A binder for this site faces a problem of mixed chemistry. The surface offers hydrocarbon side chains and aromatic rings, but among them lie charges and backbone groups that give up water when covered. Which parts should meet a greasy side chain, and which need a polar partner?

The target is a DUF596 domain-containing protein from Rudanella, or possibly one domain of it: MISKASLDKIITCFLYQDLEHLWFKTERWDFYDFPQTISEDYHQRVQLFCYVLEHILNDNLAVLAKNGVFLVGSPTEQANLFQKAFPADEATWDEHSAYWWFLDECPGSIVWYIEDDNGGVLTTPVGDGRFYYWP

The starting design is a minibinder of 82 residues: MSKIKITPEVVKEIVDESKEALEKIKQYEDFDPELVSLLKGAIDALEDENYTNNDFTKVQILLNKAFINVRELAAKEKEAKQ

Backbone model:
Amino acid sequence: MISKASLDKIITCFLYQDLEHLWFKTERWDFYDFPQTISEDYHQRVQLFCYVLEHILNDNLAVLAKNGVFLVGSPTEQANLFQKAFPADEATWDEHSAYWWFLDECPGSIVWYIEDDNGGVLTTPVGDGRFYYWP
Amino acid sequence: MSKIKITPEVVKEIVDESKEALEKIKQYEDFDPELVSLLKGAIDALEDENYTNNDFTKVQILLNKAFINVRELAAKEKEAKQ
């Protein structure tokens, strides 16, 4: 969908952020060097969001959770939950606060793997020396 | 297998975004002054030519907290007007 370089840049700037940040990064075609037409079309922005999210999950950088429970399914299946959950058109999306939608309505929130416990703040042990970071 | 590479261009973007968040958070009377202080310190460390991956991680974590704080304060302000 986009170049490896663009994808890596989005993911690097998105590290340890919540999912609303990823949505706003899909507007930044100029900085992330991907086609402007993706940022101009609601459906293509949703596609890019889900594409990046799927890649993050495939690379084991993060997991998804809802109400403290990790989502089940493959990275592709979980990304498809987001594609289905986004409002069907831009007009319906514009009736929502992005903050509220990502807080309460979307299928899950992102939980990052992190090597340091961040002083115990918003972290829980994975069990293998890493920590889950709950942004 | 390679870890994500933090480039000077990425560092500059994150520093710029973090400074913008600092300016926005200060527009609210009830902003968290400790969060502002911590983020300022983290930005200074990331701007040092010898920055580390930990310096980047700290800015990312604090930037997310700042963004959440701004969104919460903005939501409270909007609710109070309805």
């Amino acid at each position: 969908m986009i170049s490896k370089a663009s994808l890596d840049k989005i993911i690097t700037c998105f590290l340890y952020q919540d999912l609303e940040h990823l949505w706003f990064k899909t507007e930044r075609w100029d900085f992330y060097d991907f086609p402007q037409t993706i940022s101009e079309d609601y459906h293509q922005r949703v596609q890019l969001f889900c594409y990046v999210l799927e890649h993050i999950l495939n690379d084991n950088l993060a997991v998804l959770a809802k109400n403290g429970v990790f989502l089940v399914g493959s990275p592709t299946e979980q990304a498809n939950l987001f594609q289905k959950a986004f409002p069907a058109d831009e007009a319906t999306w514009d009736e929502h606060s992005a903050y509220w939608w990502f807080l309460d309505e979307c299928p899950g929130s992102i939980v990052w793997y992190i090597e340091d416990d961040n002083g115990g703040v918003l972290t829980t042990p994975v069990g293998d020396g890493r920590f889950y970071y709950w942004p | 297998m390679s870890k994500i590479k933090i480039t000077p261009e990425v560092v500059k973007e994150i520093v710029d975004e973090s400074k913008e968040a600092l300016e926005k958070i200060k527009q609210y009377e009830d902003f968290d002054p400790e969060l502002v202080s911590l983020l300022k310190g983290a930005i200074d460390a990331l701007e040092d030519e010898n920055y580390t991956n930990n310096d980047f991680t700290k800015v990312q974590i604090l930037l997310n907290k700042a963004f959440i704080n701004v969104r919460e304060l903005a939501a409270k302000e909007k609710e109070a007007k309805q």

Every complex here is modelled, and every binding outcome is a prediction from those models rather than a measurement. Each candidate carries edits to the binder and is compared with the parent, the best design so far.

## Positions 4 and 56

The candidate combines p.Ile4Phe with p.Phe56Tyr. Ile4, in a binder loop, rests against target Thr12, Leu15 and Leu61, while Phe56, in the binder's helix 3, leans on that same threonine. Would dropping this pair mean missing a better binder?

Yes, it is predicted to bind better and becomes the parent. Phe4 covers target Ile11, Thr12 and Leu61. Tyr56 keeps its packing and adds a hydrogen bond to the target's Thr12 backbone, plausibly through the new hydroxyl. Either edit could account for the gain.

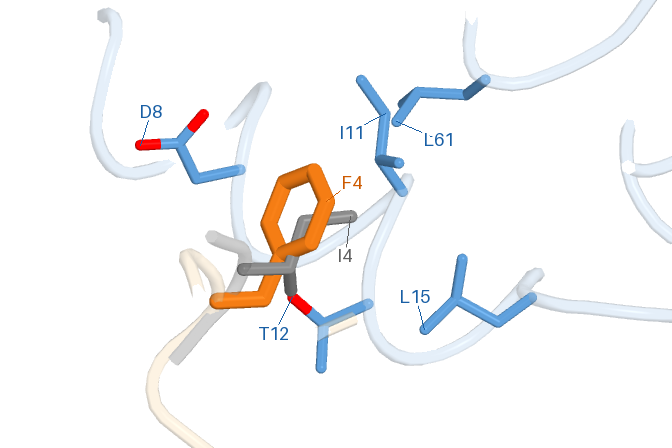
The p.Ile4Phe site, with the old side chain gray, the new one orange, and target Asp8, Ile11, Thr12, Leu15 and Leu61 blue. The close-ups each come from a single predicted structure, whose polar contacts are dashed; the text goes by what most predictions agree on, which may be fewer bonds.

## Positions 4 and 71

Next, p.Phe4Lys replaces that ring, and p.Arg71Ala removes a helix 3 arginine that forms salt bridges with target Asp18 and Glu20 and touches Tyr99. Which binds more strongly, candidate or parent?

The parent, in the prediction. Lys4 finds no lasting contact, and Ala71 retains only target Tyr99. A charge probably suits the greasy patch poorly, and alanine cannot pair with acids.

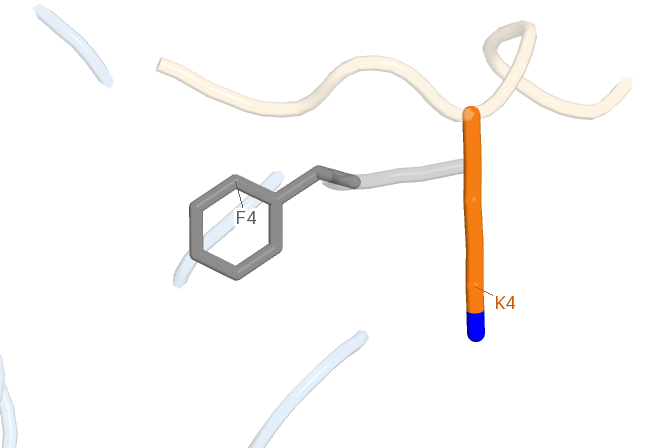
The p.Phe4Lys site, with the old binder laid onto the new pose and no target residue near enough to draw.

## Positions 4, 14 and 61

Here p.Phe4Ala joins p.Ile14Leu and p.Ile61Val. Besides the ring's patch, these affect target Cys13, touched by Ile14 in helix 1, and target Tyr133, touched by Ile61 in helix 3. Is the candidate a weaker or stronger partner?

Far weaker, the model suggests. Ala4 and Leu14 both lose steady contact, although Val61 still reaches target Tyr133. Being hydrophobic is apparently insufficient without suitable length and shape.

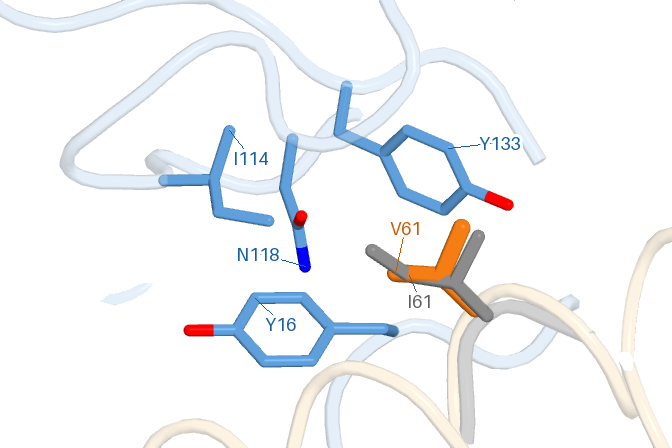
The p.Ile61Val site with target Tyr16, Ile114, Asn118 and Tyr133.

## Positions 3 and 60

In the binder, p.Lys3Glu alters a loop residue that grazes target Asp59 and Leu61. Alongside it, p.Gln60Glu alters a helix 3 residue that packs against target Tyr16 and hydrogen-bonds to Gln17 and the Cys13 backbone. Would discarding them cost us a better binder?

No, predicted binding falls sharply, and the model cannot place the binder reliably. Glutamate lacks glutamine's side-chain hydrogen-bond donor and may bury a charge against target carbonyls, though both edits could contribute.

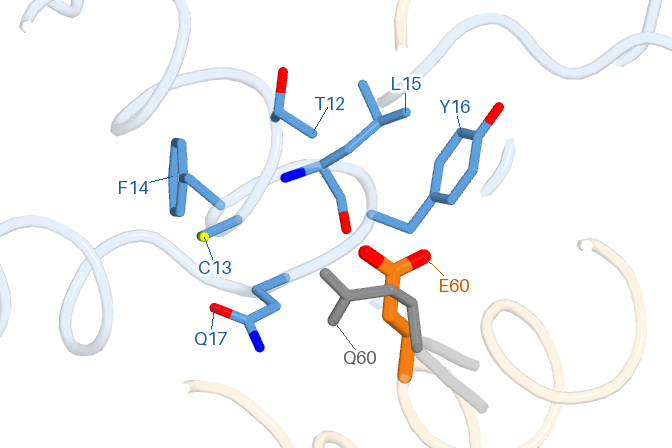
The p.Gln60Glu site with target Cys13, Leu15, Tyr16 and Gln17.

## Positions 13 and 64

Now come p.Glu13Met and p.Asn64Ile. Glu13, in helix 1, pairs with target Arg28 and touches Phe31. Asn64, in helix 3, hydrogen-bonds to target Tyr133 and touches Pro135 in this parent. How does the candidate rank?

The parent is predicted to bind far more strongly. The candidate docks differently, with Met13 on target Lys9, Thr12 and Cys13, and Ile64 on target His21 and Phe24. The lost polar links may have helped set the binder's orientation.

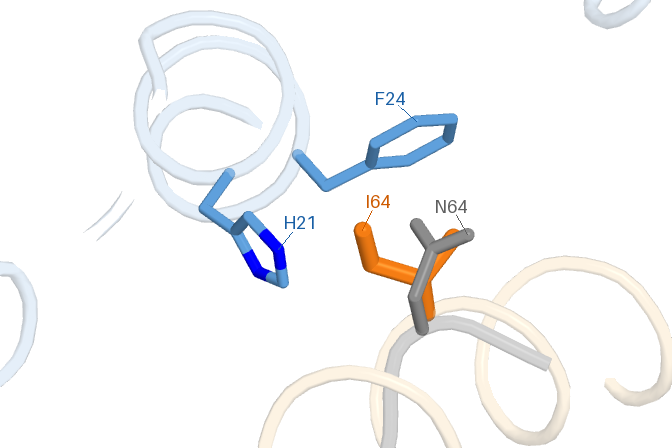
The p.Asn64Ile site with target His21 and Phe24, the old binder laid onto the new pose.

## Positions 61 and 63

With p.Ile61Ala and p.Leu63Ser, two helix 3 side chains shrink. Ile61 meets target Tyr133, while Leu63 only brushes target Gln17. Does that make a weaker or stronger partner?

Much weaker, by prediction. Ala61 scarcely reaches the tyrosine, Ser63 remains marginal, and the binder shifts, losing Gln60's hydrogen bonds to target Gln17. Reduced packing may leave the helix poorly seated.

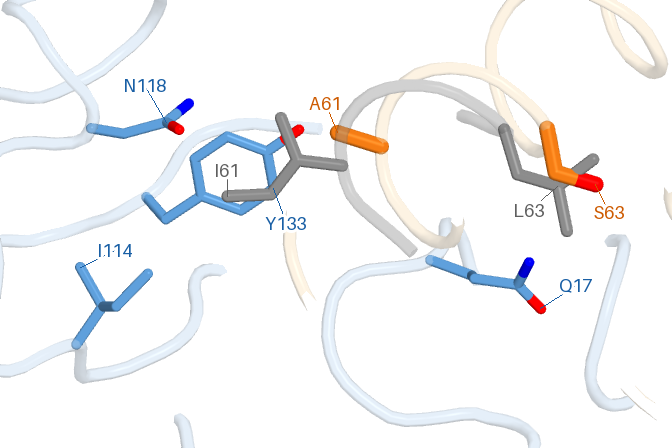
The p.Ile61Ala and p.Leu63Ser sites with target Gln17, Ile114, Asn118 and Tyr133.

## Positions 5, 56 and 71

This candidate carries p.Lys5Gln, p.Tyr56Leu and p.Arg71Val. Loop residue Lys5 skims target Thr12, Tyr56 packs and hydrogen-bonds there, and Arg71 spans target Asp18, Glu20 and Tyr99. If we set it aside, do we miss an improvement?

No, computed binding declines steeply. Gln5 stays peripheral, Leu56 has no stable contact, and Val71 keeps only target Tyr99. Binder Phe4 also loses target Thr12. The shorter side chains probably loosen two separate parts of the interface.

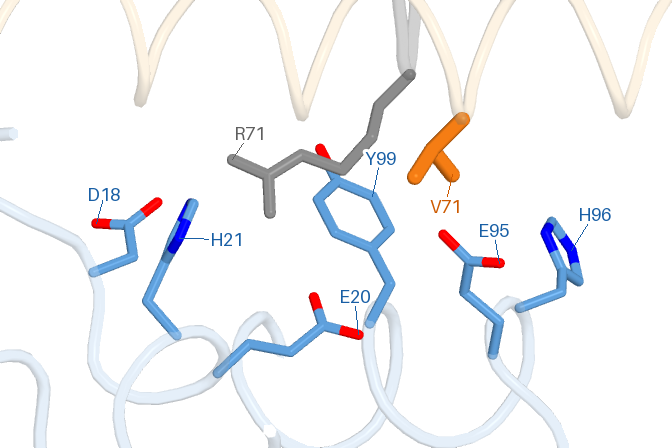
The p.Arg71Val site with target Asp18, Glu20, His21 and Tyr99.

## Positions 9, 60 and 63

Consider p.Glu9Ala, p.Gln60Trp and p.Leu63Phe. Glu9, in helix 1, forms a salt bridge with target Lys9 and touches Phe31. Gln60 lies along the target's Cys13 to Gln17 stretch, whose end Leu63 grazes. Which design holds the target more tightly?

The parent, by a wide predicted margin. No trustworthy docking emerges, so contacts cannot explain the result. Crowding by Trp60 and loss of the salt bridge are both plausible.

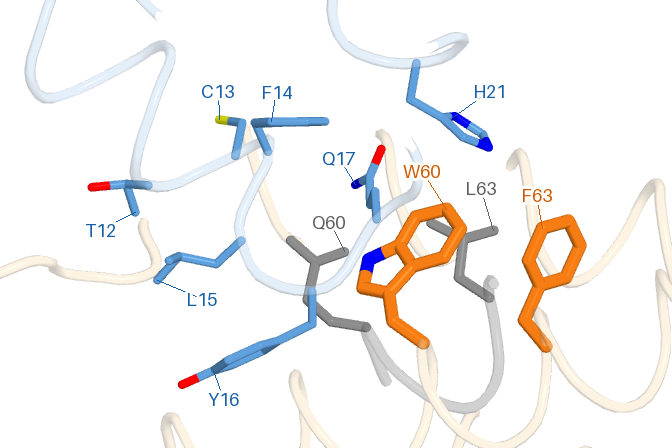
The p.Gln60Trp and p.Leu63Phe sites with target Cys13, Leu15, Tyr16, Gln17 and His21.

## Positions 60, 67 and 68

Three edits fall on helix 3: p.Gln60Leu, p.Phe67Gln and p.Ile68Lys. Gln60 hydrogen-bonds to target Cys13 and Gln17, Phe67 rests on target His21, and Ile68 just reaches target Pro135. Is this partner weaker or stronger?

Stronger, the prediction says, and all three edits pass into the new parent. Leu60 packs against target Leu15 and Tyr16 while keeping its backbone hydrogen bond to Gln17. Gln67 hydrogen-bonds to target His21, and Lys68 to the target's Pro135 backbone. Leucine seems to suit its greasy neighbours while the other two find polar partners, though their shares cannot be separated.

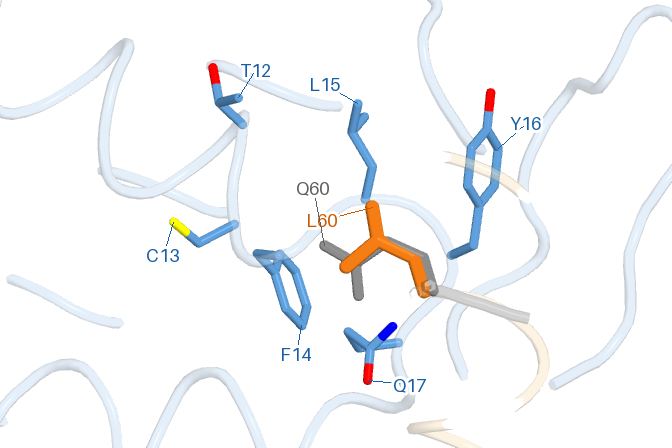
The p.Gln60Leu site with target Cys13, Leu15, Tyr16 and Gln17.

## Positions 60 and 61

The pair p.Leu60Ser and p.Ile61Leu alters adjacent residues. Leu60 covers target Leu15 and Tyr16, and Ile61 now touches target Tyr16, Asn118 and Tyr133. Would leaving it out forfeit a better binder?

No, it is expected to bind far worse. Ser60 hydrogen-bonds to target Gln17 and the Leu15 backbone but loses the packing. The binder's Leu61 meets target Tyr16, Ile114 and Tyr133, while binder Val10, Ile14 and Tyr56 each lose a contact. Added hydrogen bonds apparently cannot repay the poorer fit.

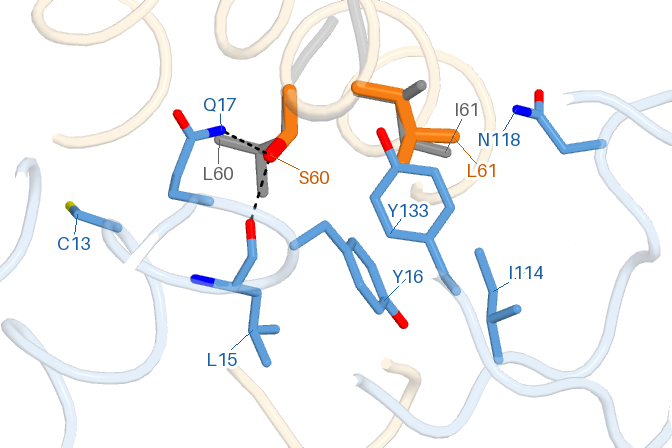
The p.Leu60Ser and p.Ile61Leu sites with target Leu15, Tyr16, Gln17, Ile114 and Tyr133.

## Positions 71 and 75

Farther along helix 3 are p.Arg71Trp and p.Ala75Glu. Arg71 pairs with target Asp18 and Glu20, hydrogen-bonds to His21 and touches Tyr99, which binder Ala75 also meets. Which ranks higher, candidate or parent?

The candidate appears stronger in the model and takes over as parent. Trp71 packs against target Tyr99 and Trp100, and Glu75 hydrogen-bonds to that Trp100. Target Asp18 gains a salt bridge from binder Lys68 and a hydrogen bond from binder Asn64. The broad ring probably suits the aromatic patch, while those residues make up for the departed arginine.

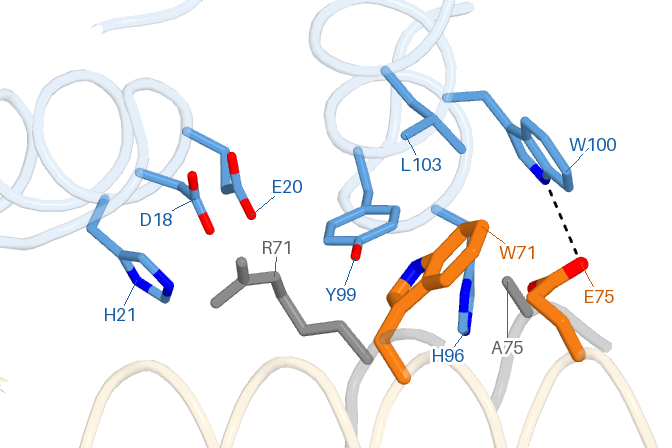
The p.Arg71Trp and p.Ala75Glu sites with target Asp18, Glu20, His21, Tyr99 and Trp100.

## Positions 60 and 71

Now p.Leu60Asn and p.Trp71Thr replace the residues covering target Leu15 and Tyr16, and target Tyr99 and Trp100, respectively. Is the result a stronger or weaker partner?

Weaker, as modelled. Asn60 makes only a hydrogen bond to the target's Leu15 backbone, and Thr71 reaches target Tyr99 alone. Less buried hydrophobic surface is the likely cost.

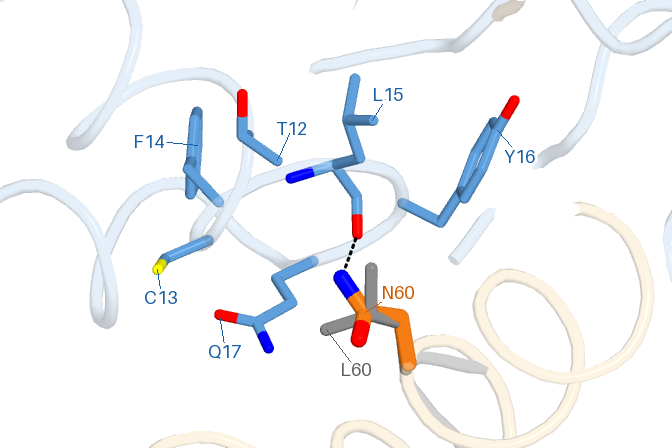
The p.Leu60Asn site with target Cys13, Leu15, Tyr16 and Gln17.

## Positions 60 and 64

Here p.Leu60Phe accompanies p.Asn64Lys. Leu60 sits against target Leu15 and Tyr16, while Asn64 now touches target Gln17 and hydrogen-bonds to Asp18, including its backbone. Would skipping this candidate mean overlooking a better one?

No, predicted binding drops greatly, and its placement is uncertain. As with tryptophan earlier, a ring may be too bulky at position 60, but lysine may also fail to reproduce the short asparagine's bonds.

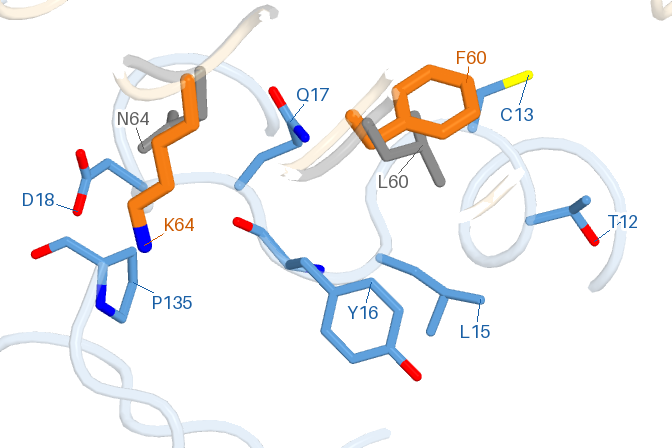
The p.Asn64Lys and p.Leu60Phe sites with target Leu15, Tyr16, Gln17 and Asp18, the candidate laid onto the earlier design's pose.

## Positions 9, 56 and 68

Take p.Glu9Asn, p.Tyr56Leu and p.Lys68Ala together. Glu9 pairs with target Lys9, Tyr56 holds target Thr12, and Lys68 links target Asp18 and Pro135. Does candidate or parent bind more strongly?

The parent is far ahead in the prediction, and the candidate finds no dependable binding position. Removing two salt bridges and the tyrosine's hydrogen bond together may be too much.

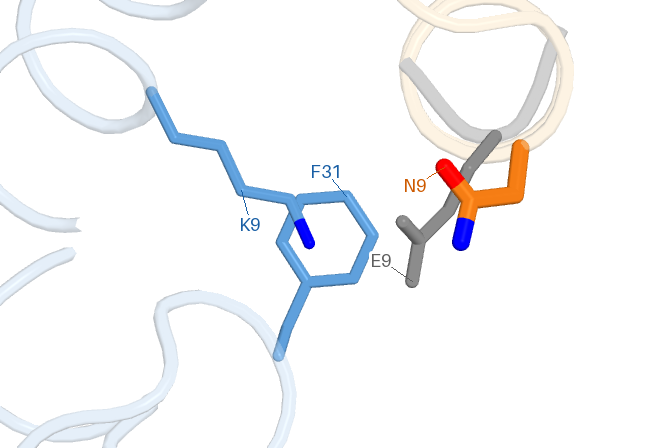
The p.Glu9Asn site with target Lys9 and Phe31, the candidate laid onto the earlier design's pose.

## Positions 6 and 14

In p.Ile6Val and p.Ile14Tyr, one isoleucine shrinks and another grows. Ile6, in the loop, lightly touches target Thr12, and Ile14 rests on target Cys13. Weaker or stronger?

Far weaker, it appears from the model, with no convincing arrangement of the complex. Since the leucine candidate also fared badly, position 14 may need isoleucine's particular shape, although neither edit there is tested alone.

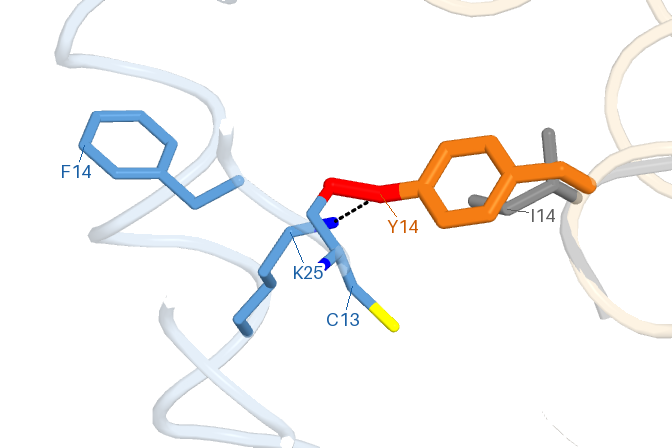
The p.Ile14Tyr site with target Cys13, Phe14 and Lys25.

## Positions 4 and 63

This candidate pairs p.Phe4Leu with p.Leu63Phe. Phe4 now covers target Ile11, Thr12, Leu15 and Leu61, while Leu63 hardly meets target Gln17. Would dropping it lose us a better binder?

No, predicted binding is about the same, and the parent stays. Leu4 touches target Asp8 and Leu15, and Phe63 reaches target Gln17 and His21. Binder Trp71 trades target Trp100 for Glu20 and His21. Gains and losses may cancel, or both positions may tolerate either hydrophobic residue.

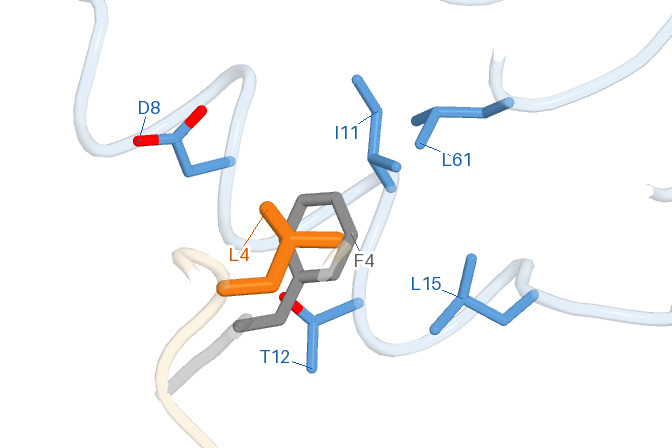
The p.Phe4Leu site with target Asp8, Ile11, Thr12, Leu15 and Leu61.

## Positions 9, 56 and 67

The edits are p.Glu9Gln, p.Tyr56Glu and p.Gln67Phe. Glu9 meets target Lys9 and Phe31, Tyr56 grips target Thr12, and Gln67 lies against target His21. How does this candidate compare with the parent?

The parent is predicted to bind much more strongly, and the candidate's docking is unreliable. Earlier parents carried Phe67, so suspicion falls more on the lost charge at position 9 and the lost ring at 56.

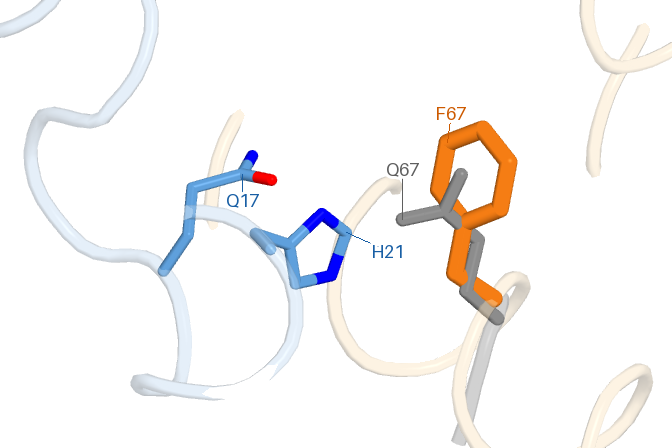
The p.Gln67Phe site with target Gln17 and His21.

## What the target wants

The best design carries p.Ile4Phe, p.Phe56Tyr, p.Gln60Leu, p.Phe67Gln, p.Ile68Lys, p.Arg71Trp and p.Ala75Glu. It is predicted to bind far better than the start, with a confidently modelled interface.

Its sequence is: MSKFKITPEVVKEIVDESKEALEKIKQYEDFDPELVSLLKGAIDALEDENYTNNDYTKVLILLNKAQKNVWELAEKEKEAKQ

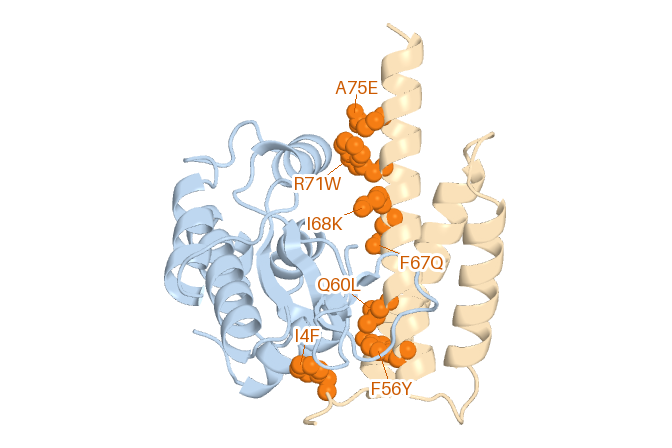
The final complex, with the target pale blue, the binder pale orange and the side chains that differ from the start as orange spheres.

Because edits always come in groups, the preference at any one position is an inference. The predictions favor fitted hydrophobic side chains on the binder: phenylalanine, or perhaps leucine, at 4 for the patch around target Leu15; leucine at 60 against target Leu15 and Tyr16; isoleucine at 14 and 61 against target Cys13 and Tyr133, respectively; and tryptophan at 71 against target Tyr99 and Trp100. Tyrosine at 56 offers target Thr12 both packing and a hydrogen bond.

Around these, they favor matched polar partners. Binder Glu9 and Glu13 pair with target Lys9 and Arg28, binder Asn64 and Lys68 serve target Asp18, and binder Gln67 and Glu75 meet target His21 and Trp100.

They disfavor alanine or lysine at binder position 4, reshaping the isoleucines at 14 and 61, losing the ring at 56, and small residues at 71. They also argue against removing the acids at 9 and 13 or the asparagine at 64, and against a ring, an acid or a short polar side chain at 60.